# Fitting a nanobody to holo-[acyl-carrier-protein] synthase

The surface this nanobody covers on bacterial holo-[acyl-carrier-protein] synthase is mostly helical, bordered by a short strand and a loop. It mixes aromatic and aliphatic side chains with charges of both signs. Every structure here is a model, and every verdict on binding comes from calculation rather than experiment.

Target sequence: MSPIGLGIDLVEVERIRDLLTKHGDRFKNRTFTPGEIAYCDACADPAMHYAARFAAKEAAAKALGTGLWAEGVDWKDIEVIREASGKPTLHLHGGAGLHAQNQGATRLLISLTHTKELAQAQVILA

Starting nanobody: QVQLVESGGGLVQAGGSLRLSCAASGSADIRLRTGWYRQAPGKQRELVAAIHVLDRTYYADSVKGRFTLSRDNAKNTVYLQMNSLKPEDTAVYYCNVYDDKTYWGQGTQVTVSS

Predicted starting complex, target first:
Amino acid sequence: MSPIGLGIDLVEVERIRDLLTKHGDRFKNRTFTPGEIAYCDACADPAMHYAARFAAKEAAAKALGTGLWAEGVDWKDIEVIREASGKPTLHLHGGAGLHAQNQGATRLLISLTHTKELAQAQVILA
Amino acid sequence: QVQLVESGGGLVQAGGSLRLSCAASGSADIRLRTGWYRQAPGKQRELVAAIHVLDRTYYADSVKGRFTLSRDNAKNTVYLQMNSLKPEDTAVYYCNVYDDKTYWGQGTQVTVSS
């Protein structure tokens, strides 16, 4: 497996909490998939989990290069899915998937971590 | 319904400055993602600068250090300050807002004479 791209992102949990409080469903529905929303809202402190997924989308965008910033790439095209084991994986849809495929990527690796204050994601496109 | 109104374009000499504005109305929320694209005659539309949640920004390499994107959330308006303009910056500039889908303005012409 030869890495093609790498991205990392840090997100302040309280800034995400503020968006969730002030903009609620508008922020959620524009940024996250229904599956991501269902998972995060079921957690004791949803803001940490939304922050982690936002960081994942940013990190994936960085790993893709300019693809996420171009028209036709949606934040919902980058989806965090939890396996039954609890392990996070990334699924790319739509324009994000096409950009990864066009670069010859066959795998996405992701790691997530957080504290009460910060969420971090790292993505390797291979 | 979302309406985007661009303004601030015009004719300017090389080395000059212009400030573009994009005012969003209706249900639009510029806080999620707003960007400026440009299209010169015979070329594909290209992303120039973007700003989204948490004030994360992107600038195309061709404009870094010369263009500055900002927004005023109270006015639901995004600005593009364009300094040190070059003839190569001549294009129609479009703002867009990502909401439930991507919305585009009508465009504003920027012409930089040598």
């Amino acid at each position: 497996m030869s890495p093609i791209g790498l991205g990392i992102d840090l997100v302040e949990v309280e800034r995400i909490r503020d968006l969730l409080t002030k903009h609620g469903d508008r922020f959620k529905n524009r940024t996250f998939t229904p599956g991501e929303i269902a998972y995060c809202d079921a957690c004791a402190d949803p803001a940490m989990h939304y922050a982690a997924r936002f960081a994942a989308k940013e990190a994936a965008a960085k790993a893709l290069g300019t693809g996420l910033w171009a028209e036709g790439v949606d934040w919902k095209d980058i989806e965090v899915i939890r396996e039954a084991s609890g392990k996070p994986t990334l699924h790319l849809h739509g324009g994000a998937g096409l950009h990864a495929q066009n670069q010859g990527a066959t795998r996405l690796l992701i790691s997530l971590t957080h504290t009460k204050e910060l969420a971090q994601a790292q993505v390797i496109l291979a | 319904q979302v309406q985007l109104v661009e303004s601030g374009g015009g004719l300017v000499q090389a080395g000059g400055s212009l400030r573009l504005s994009c005012a969003a109305s209706g249900s639009a929320d510029i806080r999620l993602r707003t960007g400026w694209y440009r299209q010169a005659p015979g070329k594909q539309r290209e992303l120039v600068a973007a700003i989204h949640v948490l004030d994360r920004t992107y600038y195309a390499d061709s404009v870094k250090g010369r263009f500055t994107l900002s927004r005023d959330n109270a006015k639901n308006t995004v600005y593009l300050q364009m300094n040190s303009l070059k003839p190569e910056d001549t294009a129609v500039y479009y703002c867009n807002v990502y909401d439930d889908k991507t919305y585009w303005g009508q465009g504003t012409q920027v012409t930089v004479s040598s």

Numbering runs sequentially along each chain, without an antibody numbering scheme. Changes always name binder residues, and the contact partners given for them belong to the target. Each variant is made from, and compared with, the reference: the best design so far, initially the starting nanobody.

## 1. What does Tyr98Lys do in CDR3?

Binder Tyr98 only grazes target Arg30, Asp74 and Trp75. With lysine there, predicted binding is about the same. Lys98 forms a salt bridge with Asp74, and binder Asp29 gains one with Arg26. Exposed ion pairs may barely repay the cost of shedding water.

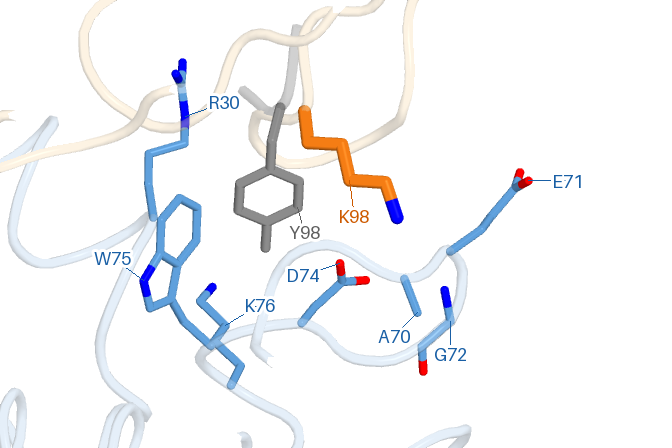
Tyr98Lys near target Arg30, Asp74 and Trp75, with the old side chain gray, the new one orange and target residues blue. These views use one predicted model apiece and draw its polar contacts as dashes; only those that persist from model to model count as bonds in the text.

## 2. How does Ser27Gln/Leu54Glu fare?

Ser27 in CDR1 makes a backbone hydrogen bond to target Arg26, while Leu54 in CDR2 rests against Arg15, Leu19 and Phe54. The pair is predicted to impair binding severely, and the model cannot place the nanobody reliably. Burying a carboxylate among greasy side chains is a plausible cause, though neither change is tested alone.

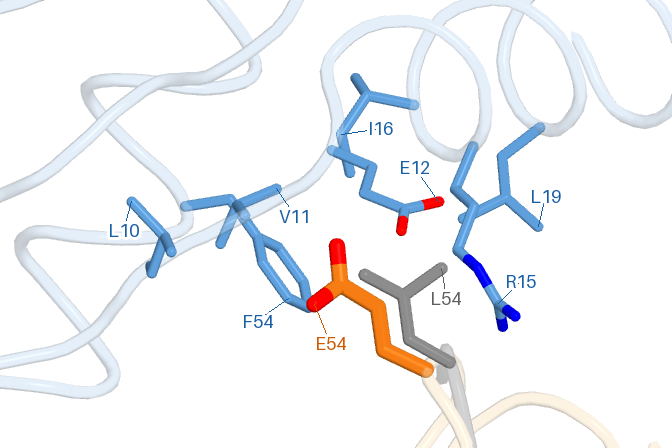
Leu54Glu with target Arg15, Leu19 and Phe54.

## 3. What follows from Leu54Met/Tyr58Phe?

Leu54 again starts against target Arg15, Leu19 and Phe54, and Tyr58, also in CDR2, lies on Trp69. This variant is predicted to improve binding and becomes the reference. Met54 keeps Arg15 and Phe54, Phe58 keeps Trp69, and binder Arg31 loses its hydrogen bond to His23. A flexible methionine or the removal of a hydroxyl might suit these nonpolar surfaces, but the contacts single out neither.

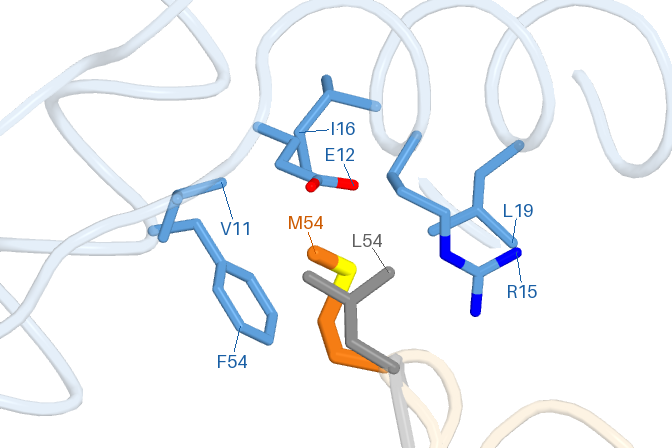
Leu54Met with target Arg15, Leu19 and Phe54.

## 4. How does Arg56Lys/Phe58Ile compare?

Arg56 in CDR2 forms salt bridges with target Asp9 and Glu58 and hydrogen-bonds to the Leu10 backbone; Phe58 lies on Trp69. The variant underperforms in silico. Lys56 keeps only the Asp9 bridge and sits near positively charged Lys62. Ile58 scarcely reaches Trp69, and binder Leu47 loses that ring too. Lysine probably cannot span partners as arginine's broad guanidinium does, although the thinner packing may also matter.

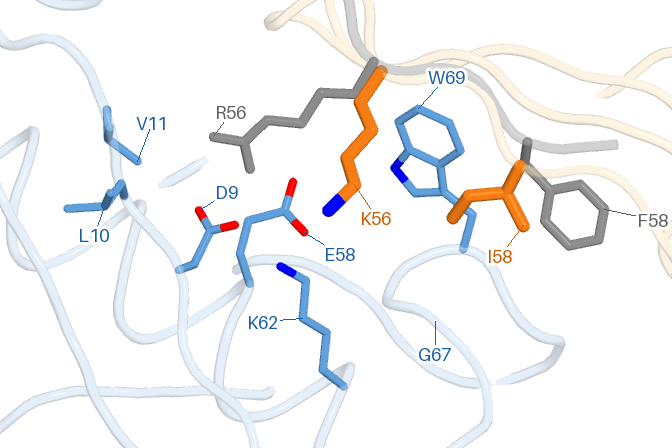
Arg56Lys/Phe58Ile with target Asp9, Leu10, Glu58, Lys62 and Trp69.

## 5. Where does His52Gln/Val53Trp lead?

In CDR2, His52 hydrogen-bonds to target Glu58 and touches Phe54, Trp69 and Trp75. Val53 contacts Leu19 and Phe54, with a backbone hydrogen bond to Arg15. The calculation rates the variant about level with the reference. Gln52 keeps all but Phe54, while Trp53 adds His23, Phe27, Trp75 and a hydrogen bond to Thr31. Losses may offset this, including the Arg15 bond and binder Leu32's contact with Phe27.

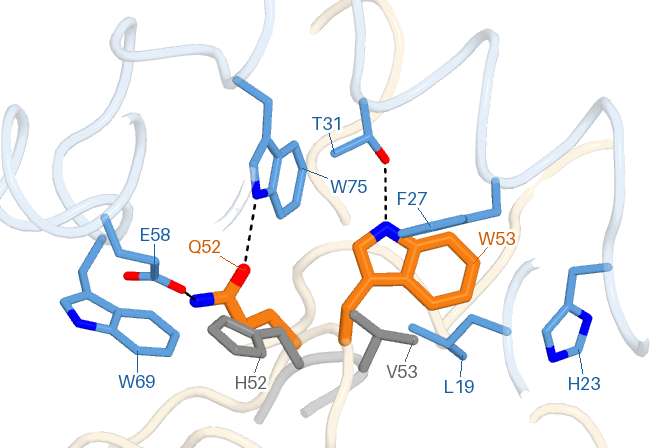
His52Gln/Val53Trp with target Leu19, Phe27, Thr31, Glu58 and Trp75.

## 6. What happens with His52Asn?

His52 sits among target Phe54, Trp69 and Trp75 while bonding to Glu58. Asparagine brings a large predicted loss. It keeps the hydrogen bond and both tryptophans but leaves Phe54, and binder Leu32 and Tyr98 also lose contacts. The smaller amide may fill this aromatic niche less well, though such modest shifts hardly explain the size of the drop.

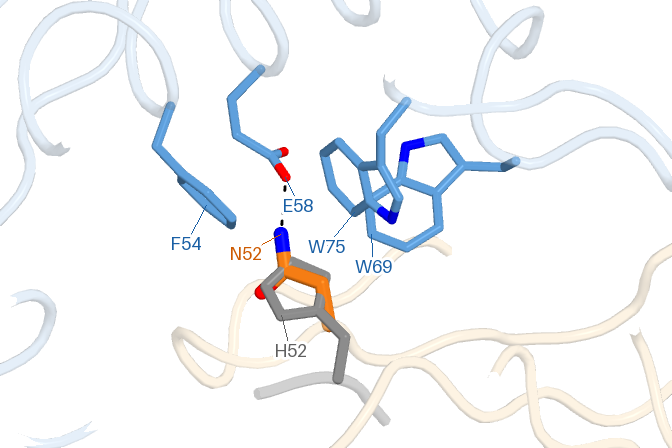
His52Asn with target Phe54, Glu58, Trp69 and Trp75.

## 7. What does Arg31Ile do in CDR1?

Binder Arg31 leans on target His23, without a hydrogen bond in this reference. Isoleucine is strongly favored by the calculation, and the variant becomes the reference. Ile31 still contacts His23. Elsewhere, binder Asp29 pairs with Arg26, Arg33 bonds to the Val73 backbone and Val53 reaches Phe27, while Leu32 and Tyr98 give up contacts. A compact, uncharged side chain probably suits a helix already carrying positive Arg26 and Arg30.

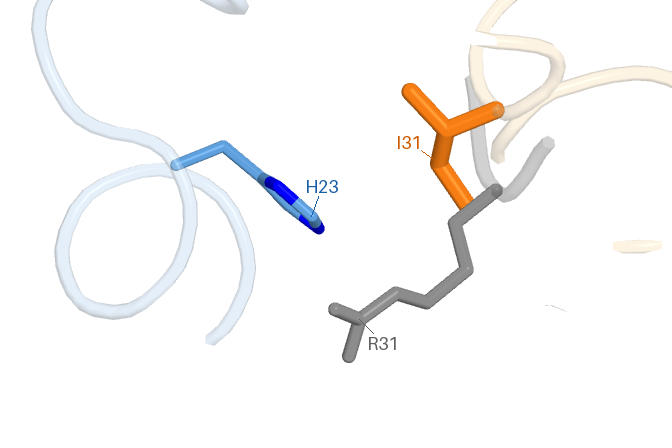
Arg31Ile with target His23.

## 8. How does Phe58Asn/Tyr98Lys fare?

Phe58 covers target Trp69, and Tyr98 now rests on Asp74 and Trp75. The variant is inferior by the score. Asn58 still touches Trp69, and Lys98 bridges to Asp74 but leaves Trp75. In the binder's framework, Leu47 loses Trp69, and Arg45 and Trp104 lose Glu71. A looser hold on this target loop may outweigh the new ion pair.

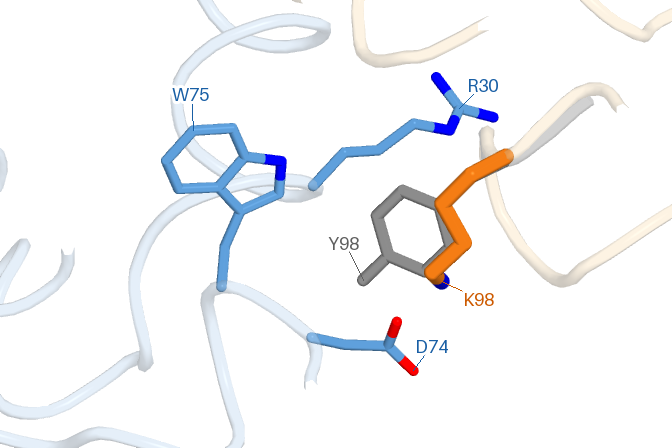
Tyr98Lys with target Arg30, Asp74 and Trp75.

## 9. What comes of Met54Leu/Phe58Asn?

Met54 lies against target Arg15 and Phe54, with a backbone hydrogen bond to Arg15, and Phe58 contacts Trp69. Predicted binding hardly moves, so the reference stays. Leu54 and Asn58 preserve those contacts, suggesting that binder position 58 does not strictly need a ring.

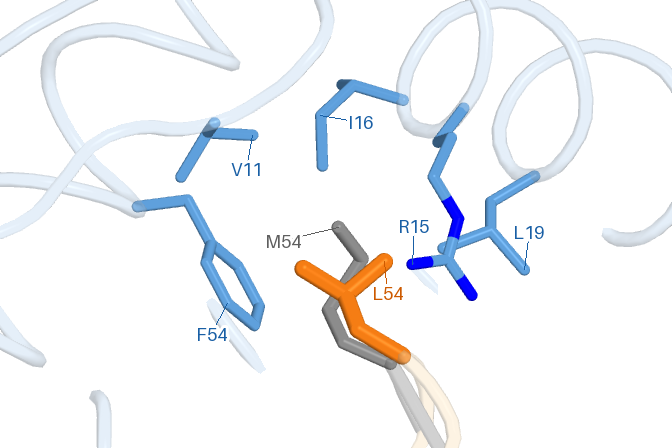
Met54Leu with target Arg15, Leu19 and Phe54.

## 10. What is the effect of Thr34Ala/Met54Leu?

Thr34 in CDR1 has no stable partner, while Met54 meets target Arg15 and Phe54. The result is a computed tie. Ala34 stays clear of the target, and Leu54 adds Ile16. Binder Arg33, Tyr37 and Leu47 gain loop contacts as Asp29, Arg45 and Val53 lose contacts, an apparently even exchange.

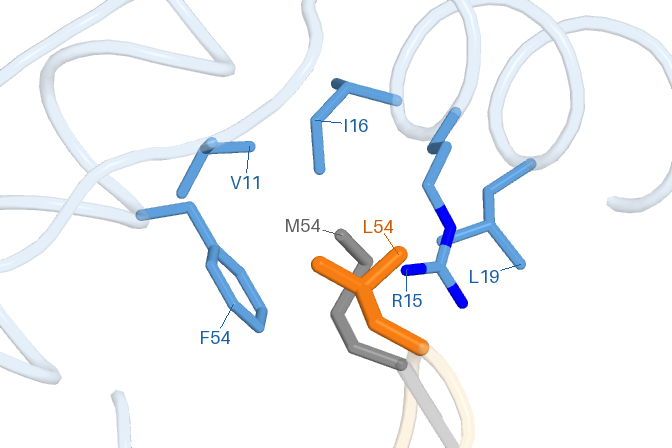
Met54Leu with target Arg15, Ile16 and Phe54.

## 11. How does His52Asn/Phe58Asn compare?

His52 bonds to target Glu58 and touches Trp69 and Trp75; Phe58 also touches Trp69. In silico, the variant performs much like the reference, which is retained. Both asparagines keep their tryptophan contacts, but the Glu58 bond disappears. The contacts do not explain why His52Asn is tolerated here after its cost in variant 6.

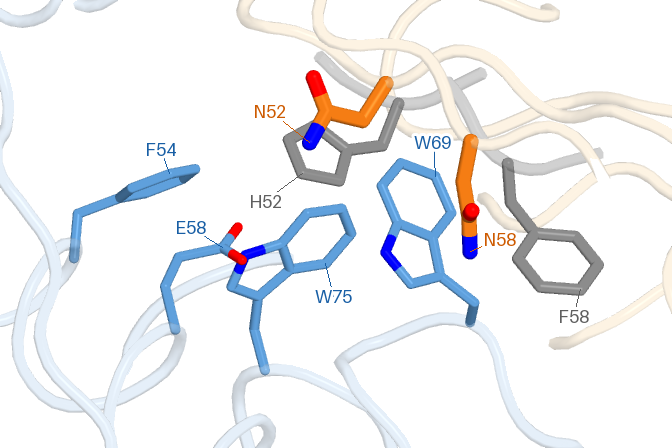
His52Asn/Phe58Asn with target Glu58, Trp69 and Trp75.

## 12. What does Arg33His do in CDR1?

Arg33 hydrogen-bonds to the backbones of target Leu68 and Val73, lies against Trp69 and Trp75, and forms a salt bridge with Asp74. Histidine is predicted to impair binding sharply. Of those partners, His33 keeps only Trp69. Shorter and mostly neutral, it probably lacks the reach and charge to tie this loop to the binder.

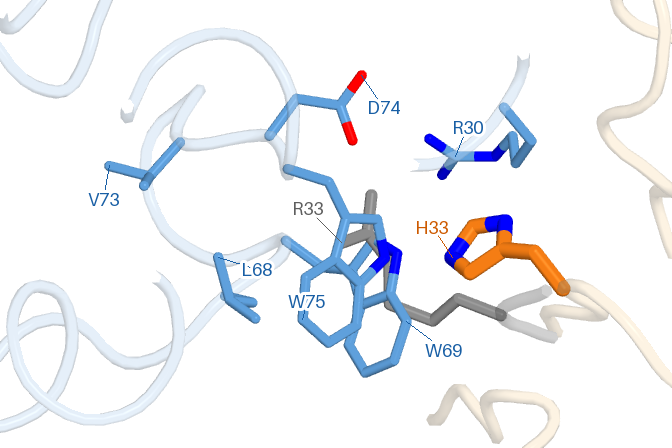
Arg33His with target Leu68, Trp69, Val73, Asp74 and Trp75.

## 13. What does His52Asn alone do to the present reference?

His52 again links target Glu58 with Trp69 and Trp75, now in a binder carrying Ile31. The change is disfavored by the calculation. Asn52 keeps the tryptophans but loses Glu58, and binder Arg33, Arg45 and Val53 also shed contacts. Variant 11 lacks the Glu58 bond without penalty, so that bond cannot be the whole explanation; the effect seems to depend on neighboring residues.

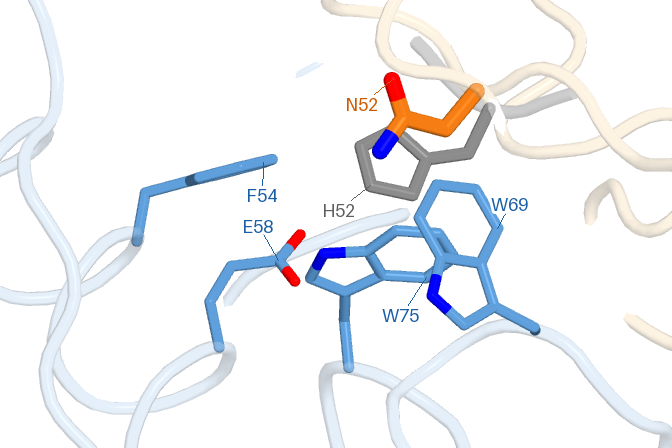
His52Asn with target Phe54, Glu58, Trp69 and Trp75.

## 14. What does Met54Leu do on its own?

Met54 contacts target Arg15 and Phe54. Leucine leaves predicted binding essentially unchanged, and methionine stays. Leu54 preserves both contacts and the backbone hydrogen bond, adding Val11. Either hydrophobic side chain appears to fit. This hints that Tyr58Phe mattered in variant 3, though the background has since changed.

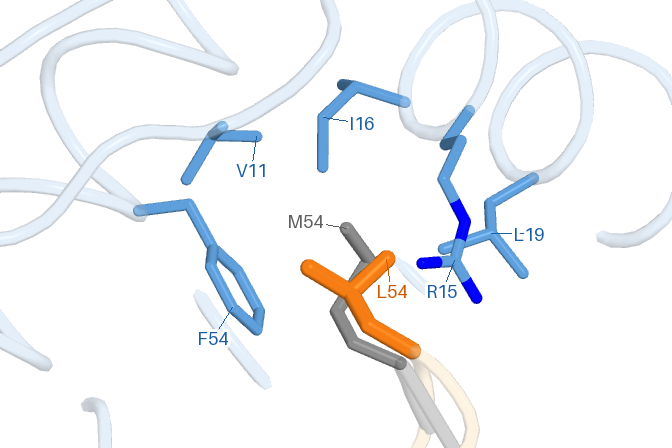
Met54Leu with target Val11, Arg15 and Phe54.

## 15. Where does Asp55Tyr/Thr57Ala lead?

In CDR2, Asp55 forms a salt bridge with target Arg15, and Thr57 only brushes Trp69. The pair produces a large predicted loss. Tyr55 makes little contact with Arg15, while Ala57 remains marginal. The missing charge pair is the likelier cause, but an effect of alanine on the loop's shape cannot be excluded.

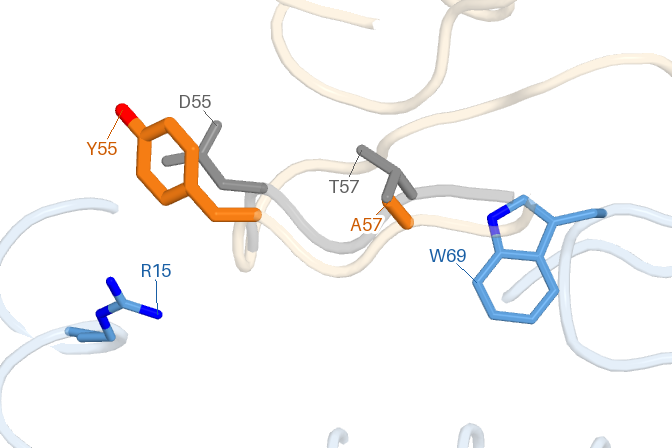
Asp55Tyr/Thr57Ala with target Arg15 and Trp69.

## 16. What follows from Ile51Asp/Arg56Phe?

Ile51 in CDR2 hardly meets target Trp69. Arg56 engages Asp9, Glu58, the Leu10 backbone and Trp69, close to Lys62. The variant is far inferior by the score, with no dependable binding arrangement in the model. Phenylalanine cannot pair with the acids, and aspartate at a position that usually faces the nanobody's core could disturb the fold. Either might be responsible.

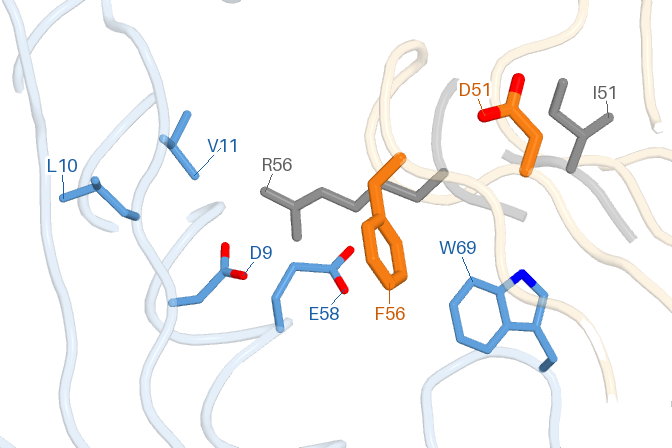
Ile51Asp/Arg56Phe with target Asp9, Leu10, Glu58 and Trp69.

## 17. How does Arg33Tyr fare?

Arg33 joins the backbones of target Leu68 and Val73 with the side chains of Trp69, Asp74 and Trp75. Tyrosine underperforms badly in silico. It rests on Trp69 and bonds to that residue's backbone, but loses the other partners; binder Arg45 and Arg56 also lose salt bridges. A ring and hydroxyl apparently cannot replace arginine's charge and multiple hydrogen-bond donors.

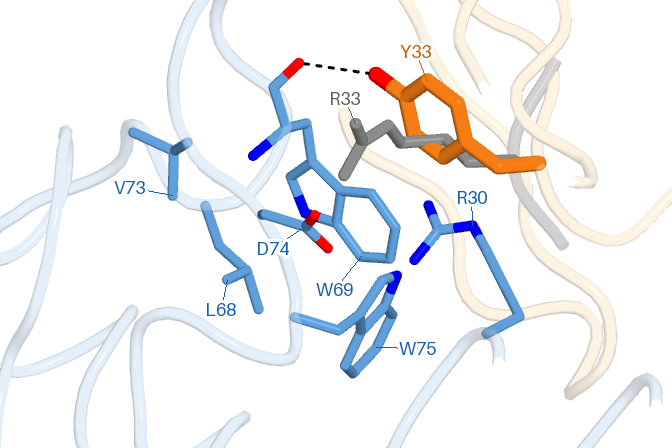
Arg33Tyr with target Leu68, Trp69, Val73, Asp74 and Trp75.

## 18. What happens with Arg33Val?

Arg33 combines packing on target Trp69 and Trp75 with polar links to Leu68, Val73 and Asp74. The calculation strongly disfavors valine. Val33 retains both tryptophans but none of the polar links, and new packing by binder Ile30 and Leu32 does not compensate. Together with histidine and tyrosine, this suggests that packing alone is insufficient here.

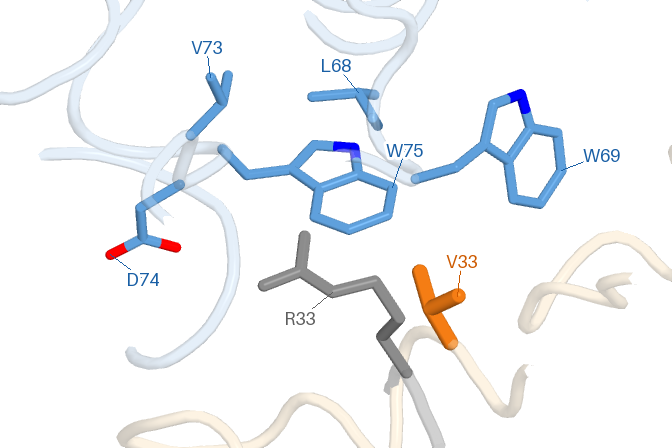
Arg33Val with target Leu68, Trp69, Val73, Asp74 and Trp75.

## The best design and what this target wants

The best design is variant 7, carrying Arg31Ile/Leu54Met/Tyr58Phe. Its interface is confidently modelled, and it shows a large predicted gain over the start.

Final nanobody: QVQLVESGGGLVQAGGSLRLSCAASGSADIILRTGWYRQAPGKQRELVAAIHVMDRTFYADSVKGRFTLSRDNAKNTVYLQMNSLKPEDTAVYYCNVYDDKTYWGQGTQVTVSS

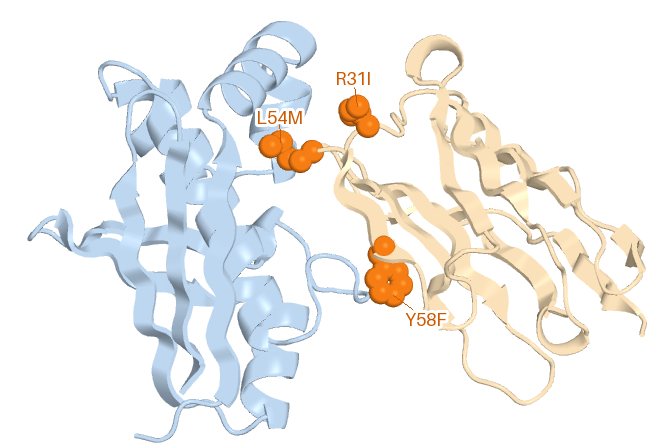
The whole final complex, with the target pale blue, the binder pale orange and side chains that differ from the start as orange spheres.

The predictions favor arginine at binder position 33, where it meets the target's loop backbone, Asp74 and tryptophans together. They also support keeping Arg56 against target Asp9 and Glu58, and Asp55 against Arg15, although these were changed only in pairs. Binder Asp29 and Asp99 complement target Arg26 and Arg30, and framework Arg45 pairs with Glu71, but these positions remain untested.

Among the packing positions, the calculations prefer isoleucine to arginine at 31, beside target His23, and accept methionine or leucine at 54, against Arg15 and Phe54. Histidine is the safest choice at 52. Position 58 helps cover target Trp69, with phenylalanine a sound option and asparagine sometimes tolerated.

The predictions argue against replacing Arg33, shrinking His52 on its own and, less certainly, removing the charges at 55 and 56 or putting acids at 51 and 54. An added salt bridge at 98, or extra bulk at 53 alongside Gln52, brings no computed advantage.